A binder for this site had to cover exposed hydrophobic side chains while accommodating the charged groups and free backbone atoms scattered among them. Burying a nonpolar surface is generally favorable, but burying a polar group without giving it a partner carries a cost. The target was a resolvase/invertase-type recombinase catalytic domain-containing protein from Gammaproteobacteria, and the binder was an 82-residue helical minibinder.

Target sequence: MRKDNLYTFDSWPVGTPERLIHGYWELGVMRFHTFDSECGKELQDTYNRINHGLGANVVYIDLTSMGDGYRYKSEILDVIRSDQQTWVWFVGCRALLESSLAGWLRSVLTTYNLDHVRVAFVLDSREQFNHIFQDYSAPFYQSTIALDLSKNG

Starting binder sequence: MLSRRSRELIEFAEEFIRHLESQGGPLELEAARAMRQVLDRYLSSSDSDDARALLRELKRALKRAFRNADRRSARRRRRRRR

Every structure and binding outcome described here came from computation rather than experiment.

The binder's first helix ran from the target's F9 and D10 toward L149, its second met the target loop spanning Q142 to I145, and its third crossed the target's L27 and R31. Each round made an edit to the binder and compared the variant with the running best, initially the starting design. Only improvements were carried forward.

Round 1 tested E8D in the first helix, where E8 lay against the target's like-charged D10 and made a backbone hydrogen bond to R19. Bearing this substitution, the binder was predicted to bind with about the same strength. The aspartate kept both contacts and added the target's F9. Shortening the side chain left the charges as they were, which may explain the indifference.

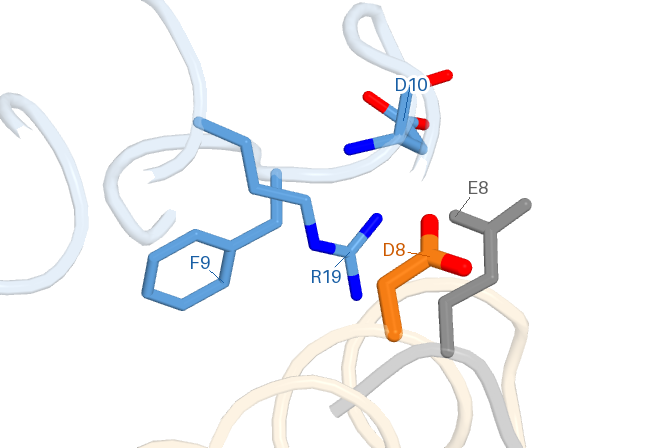
E8D beside target F9, D10 and R19, with the old side chain gray, the new one orange and target residues blue. Dashes in these pictures mark polar contacts in a single prediction; the text goes by what most predictions agree on, which may be fewer bonds.

Round 2 tested E11Q, neutralizing a first-helix glutamate that rested on the target's V14. Predicted binding held steady. The glutamine only grazed the target's V14 and R19, while binder E15 gained a salt bridge to R19 and binder K63 lost one to D115. The charge at position 11 appeared dispensable.

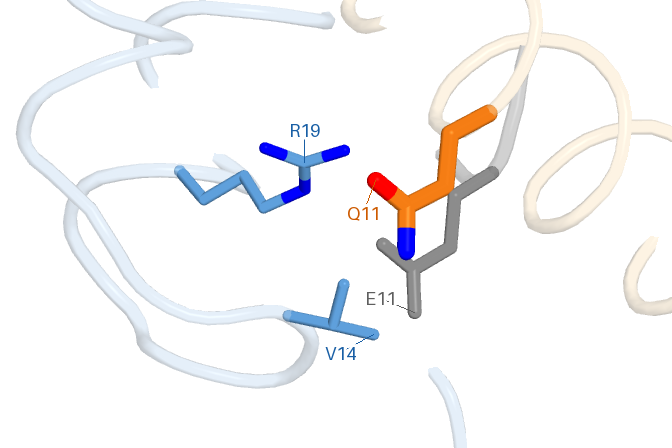
E11Q with target V14 and R19.

Round 3 tested A74D in the third helix, where the alanine just reached the target's R106. The variant's computed affinity was maintained. The aspartate formed a salt bridge with R106, but binder R77 stopped packing against that arginine. Exposed ion pairs compete with water and often yield little net gain.

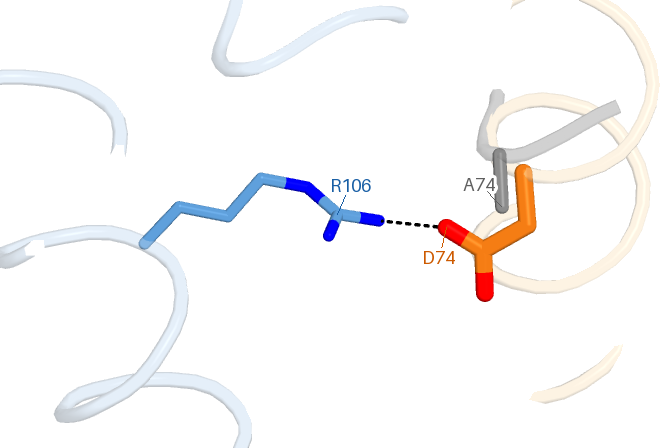
A74D near target R106, with the old binder laid onto the new pose.

Round 4 tested F66H, also in the third helix, where the phenylalanine lay across the target's V29, M30 and R31. With histidine there, the binder was predicted to bind less strongly. The smaller, more polar ring hydrogen-bonded to R31 but gave up the packing, apparently a poor exchange.

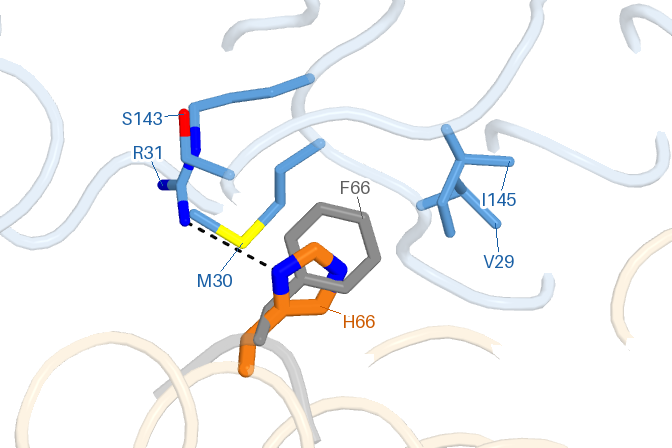
F66H with target V29, M30, R31, S143 and I145.

Round 5 tested M35F in the second helix, where the methionine brushed the target's L27. Modelled binding stayed level. The phenylalanine packed against that leucine, and binder R4 and L62 gained contacts while E11 lost one. Extra hydrophobic contact here was seemingly not enough to matter.

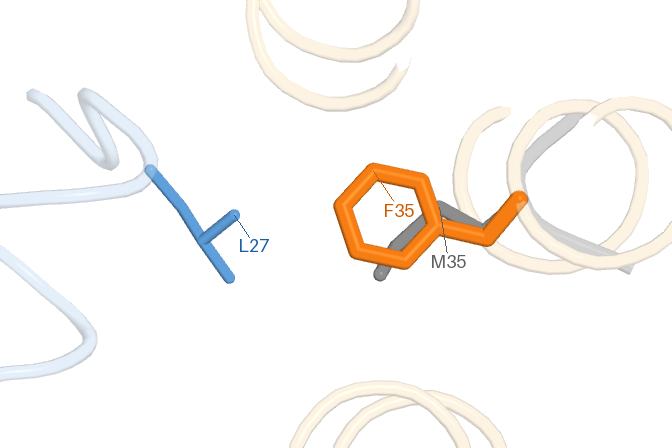
M35F beside target L27.

Round 6 tested R52E, reversing the charge of a third-helix residue that skimmed the target's L6. Expected affinity was essentially unchanged. The glutamate found no lasting partner, suggesting that this position was peripheral, and new contacts from binder R4 and E15 brought no evident benefit.

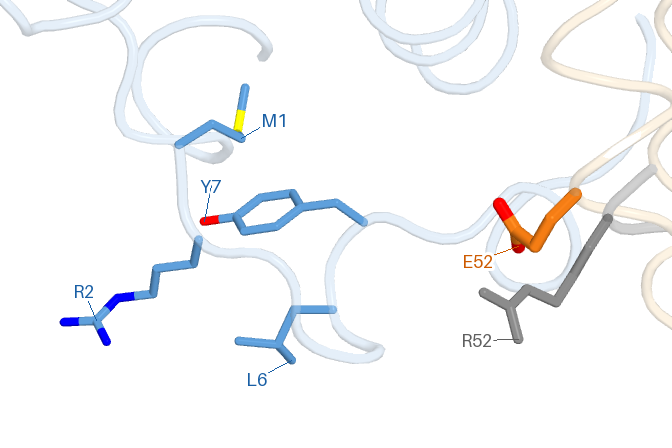
R52E with target M1, R2, L6 and Y7.

Round 7 tested R56D one turn further along, where the arginine had no persistent contact with the target. The substituted binder was predicted to bind about as strongly as before. The aspartate also stayed clear of the target, which probably explains why either charge was tolerated.

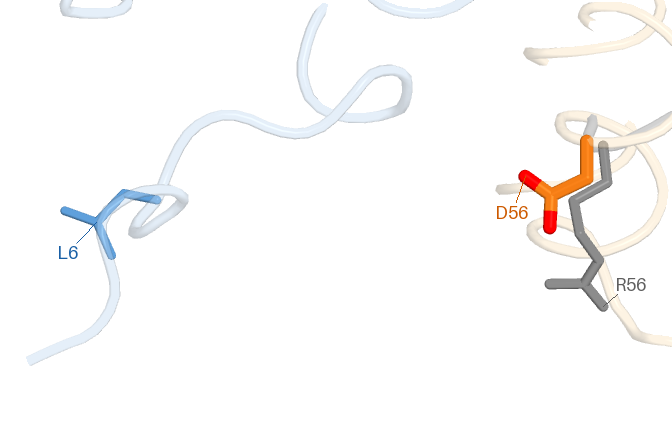
R56D with target L6.

Round 8 tested R5Y near the start of the first helix, where the arginine made only glancing contact with the target's D10. Predicted binding improved, and R5Y entered the running best. The tyrosine packed against the target's F9 and D10 and hydrogen-bonded to E26, while contacts around the target's L27 and V29 were redistributed. Tyrosine probably suited this mixed patch because its ring could cover nonpolar surface while its hydroxyl satisfied a carboxylate.

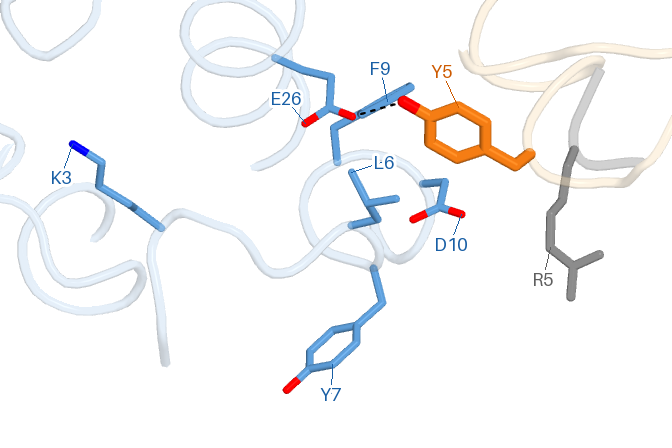
R5Y among target K3, L6, Y7, F9, D10 and E26.

Round 9 tested F66Y. In the running best, F66 rested on the target's R31 and I145. The variant's computed affinity was maintained. The tyrosine packed against the target's M30 and R31 and hydrogen-bonded to their backbone. It preserved the six-membered ring, and the new bonds may only have repaid the cost of taking a hydroxyl out of water.

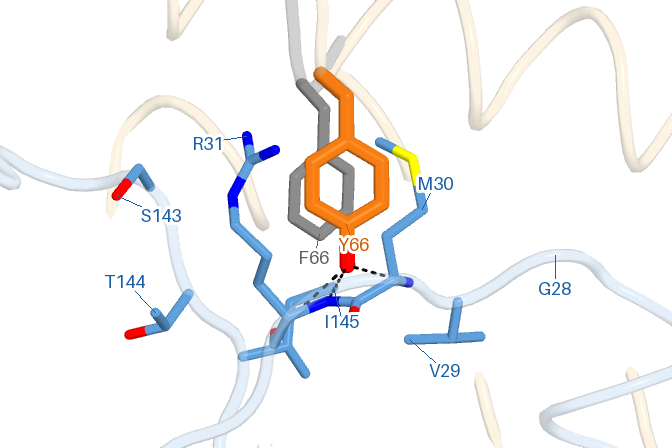
F66Y with target G28 to R31 and S143 to I145.

Round 10 tested L27N in the second helix, where the binder's leucine lay along the target loop from Q142 to I145. Bearing this substitution, the binder was predicted to bind less strongly. The asparagine held only the target's Q142, through packing and a backbone hydrogen bond. A polar amide apparently could not replace the leucine's broad nonpolar coverage of the loop.

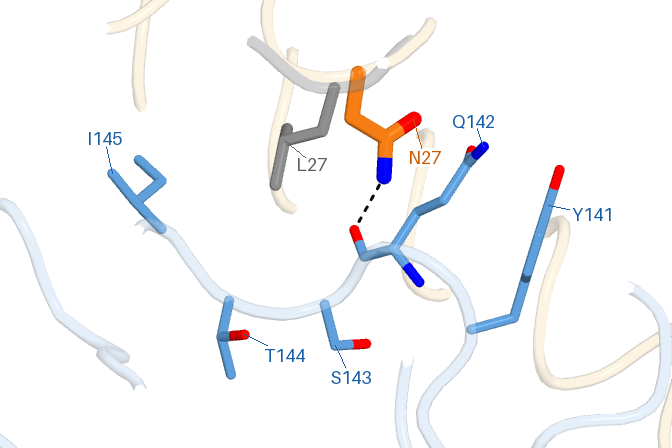
L27N beside the target loop from Y141 to I145.

Round 11 tested R78Q in the binder's arginine-rich end, at a position without a stable target contact. Modelled binding held steady. The glutamine likewise engaged nothing, so the lost charge probably mattered little to the interface.

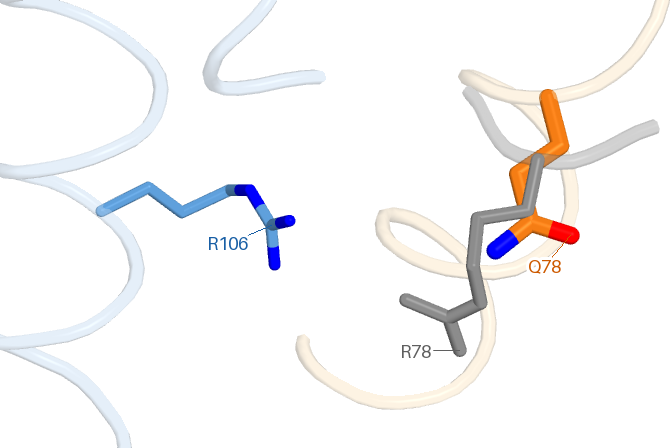
R78Q with target R106.

Round 12 tested F66I, replacing the ring that lay on the target's R31 and I145. Predicted affinity decreased sharply. The isoleucine scarcely reached R31 and lost I145. Hydrophobicity alone seemed insufficient, perhaps because a short, branched side chain lacks the reach and flat face with which a ring can lie against an arginine.

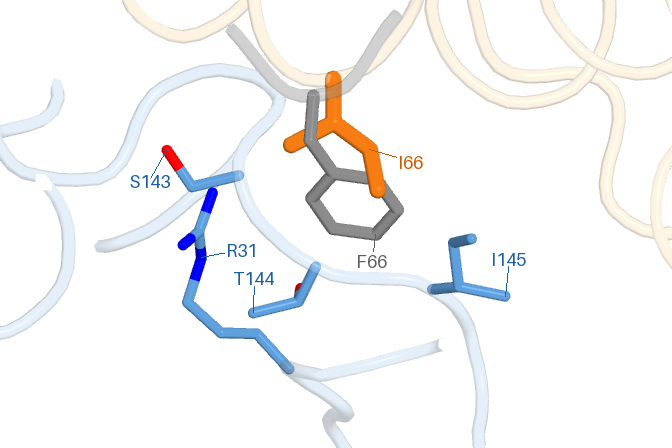
F66I with target R31, S143, T144 and I145.

Round 13 tested F12H in the first helix, where the phenylalanine spanned the target's F9, R19, G23 and L27. The resulting binder was predicted to bind more weakly. Histidine kept the target's F9 and R19 but lost G23 and L27, and binder Y5 lost its bond to E26. Despite new contacts from binder L9 and E15, the smaller, polar ring probably filled this site too poorly.

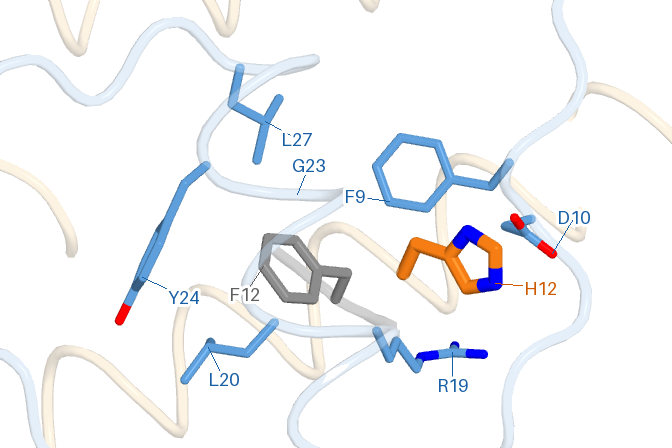
F12H with target F9, D10, R19, L20, G23, Y24 and L27.

Round 14 tested E8F. In the running best, E8 touched the target's D10 and held R19 through a salt bridge and a backbone hydrogen bond. Computed binding stayed about the same. The phenylalanine packed against the target's F9, D10 and R19 and kept the backbone bond, so added packing may have offset the lost ion pair.

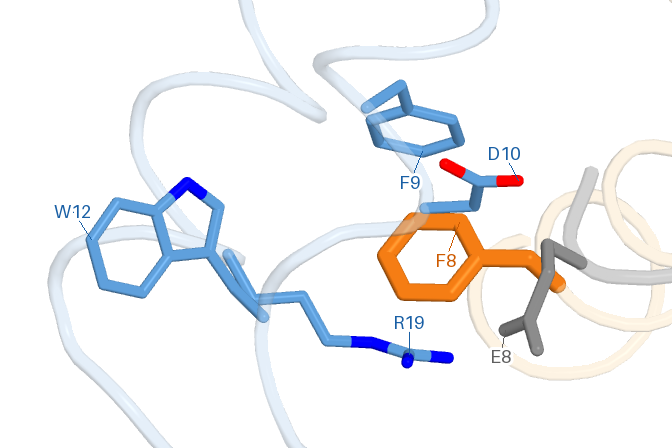
E8F with target F9, D10, W12 and R19.

Round 15 tested F66L, again changing the side chain that covered the target's R31 and I145. Expected affinity fell steeply. Like isoleucine, leucine made only faint contact with R31. Because moving the branch point did not help, the missing aromatic ring was the likelier cause.

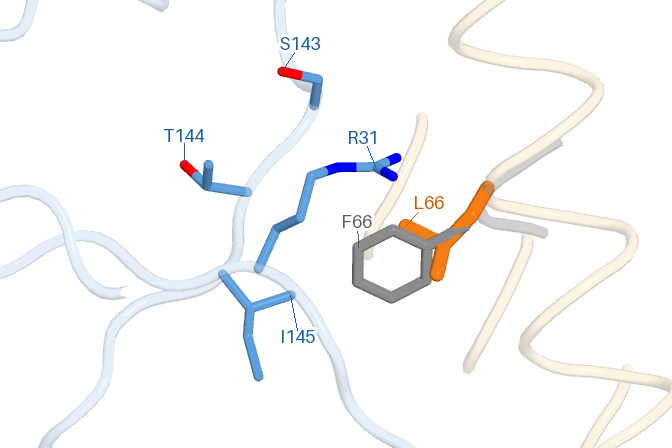
F66L with target R31, S143, T144 and I145.

Round 16 tested F16L in the first helix, where the phenylalanine pressed against the target's Y24, L27, V29 and I145. Bearing this substitution, the binder was predicted to bind more strongly, and F16L joined R5Y in the running best. The leucine touched those residues and L149 only lightly, so its own contacts did not explain the gain. However, binder F12 now reached the target's L20, binder L62 its L27, and binder F66 its V29. Removing bulk may have let these neighbors settle.

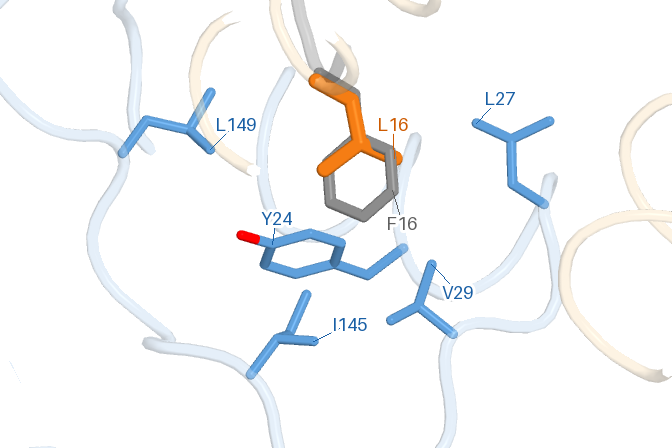
F16L among target Y24, L27, V29, I145 and L149.

Round 17 tested F12M, with F12 now covering the target's F9, R19, L20, G23 and L27. Predicted binding deteriorated. Methionine retained only F9 and G23, and new polar contacts from binder E15 did not compensate. Together with the histidine result, this suggested a need for a side chain both broad and nonpolar.

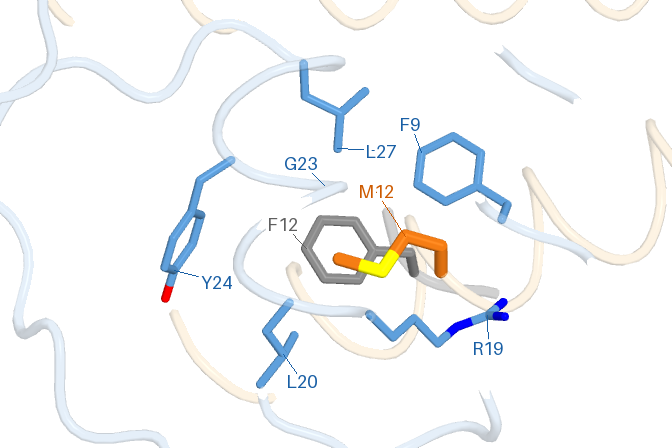
F12M with target F9, R19, L20, G23, Y24 and L27.

Round 18 tested L9F in the first helix, where the leucine packed against the target's F9. The variant's modelled affinity decreased. The new ring kept that contact and reached the target's L27, and several binder residues gained contact with L6. Yet binder Y5 lost its hydrogen bond to the target's E26, and R76 lost its bond to the Y136 backbone. The extra bulk may have shifted the binder's seating.

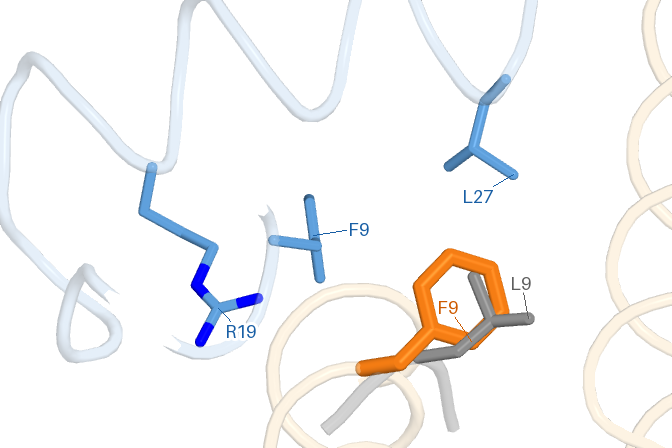
L9F with target F9, R19 and L27.

Round 19 tested F66Y in the presence of F16L, where F66 lay on the target's V29 and R31. The binder was predicted to bind with essentially unchanged strength. Tyrosine kept those contacts, added the target's M30 and again bonded to the backbone of M30 and R31. As before, the ring seemed to matter more than the hydroxyl.

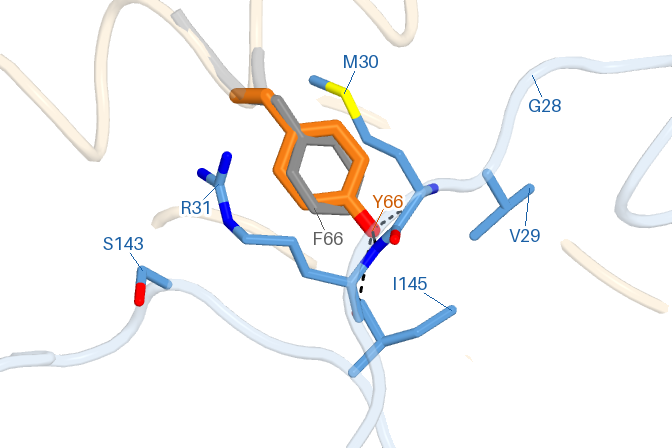
F66Y with target G28 to R31, S143 and I145.

The best design overall carried R5Y+F16L. It was predicted to bind far better than the starting design, and its interface was modelled with confidence.

Final binder sequence: MLSRYSRELIEFAEELIRHLESQGGPLELEAARAMRQVLDRYLSSSDSDDARALLRELKRALKRAFRNADRRSARRRRRRRR

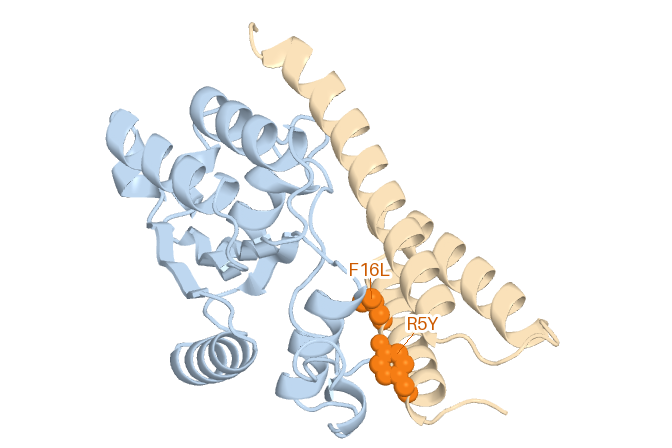
The whole final complex, with the target pale blue, the binder pale orange and the side chains that differ from the start as orange spheres.

For this target, the predictions favored well-fitted packing at a few binder positions. Position 12 did best with phenylalanine, spanning the target's F9 and the helix from R19 to L27. Position 66 called for phenylalanine or tyrosine over the target's V29 and R31, and position 27 favored leucine over asparagine along the loop ending at I145. Tyrosine at position 5 supplied both a ring for the target's F9 and a hydrogen bond for E26. At positions 9 and 16, leucine was preferred to the bulkier phenylalanine. Binder H19, D70 and R76 added polar contacts, although their importance went untested.

The predictions argued most strongly against replacing the ring at position 66 with a branched aliphatic side chain. They also disfavored shrinking position 12, enlarging position 9, and trading nonpolar coverage for a hydrogen bond. Changing charges at positions 8, 11, 52, 56, 74 and 78 made little computed difference, so fit and shape deserved attention first.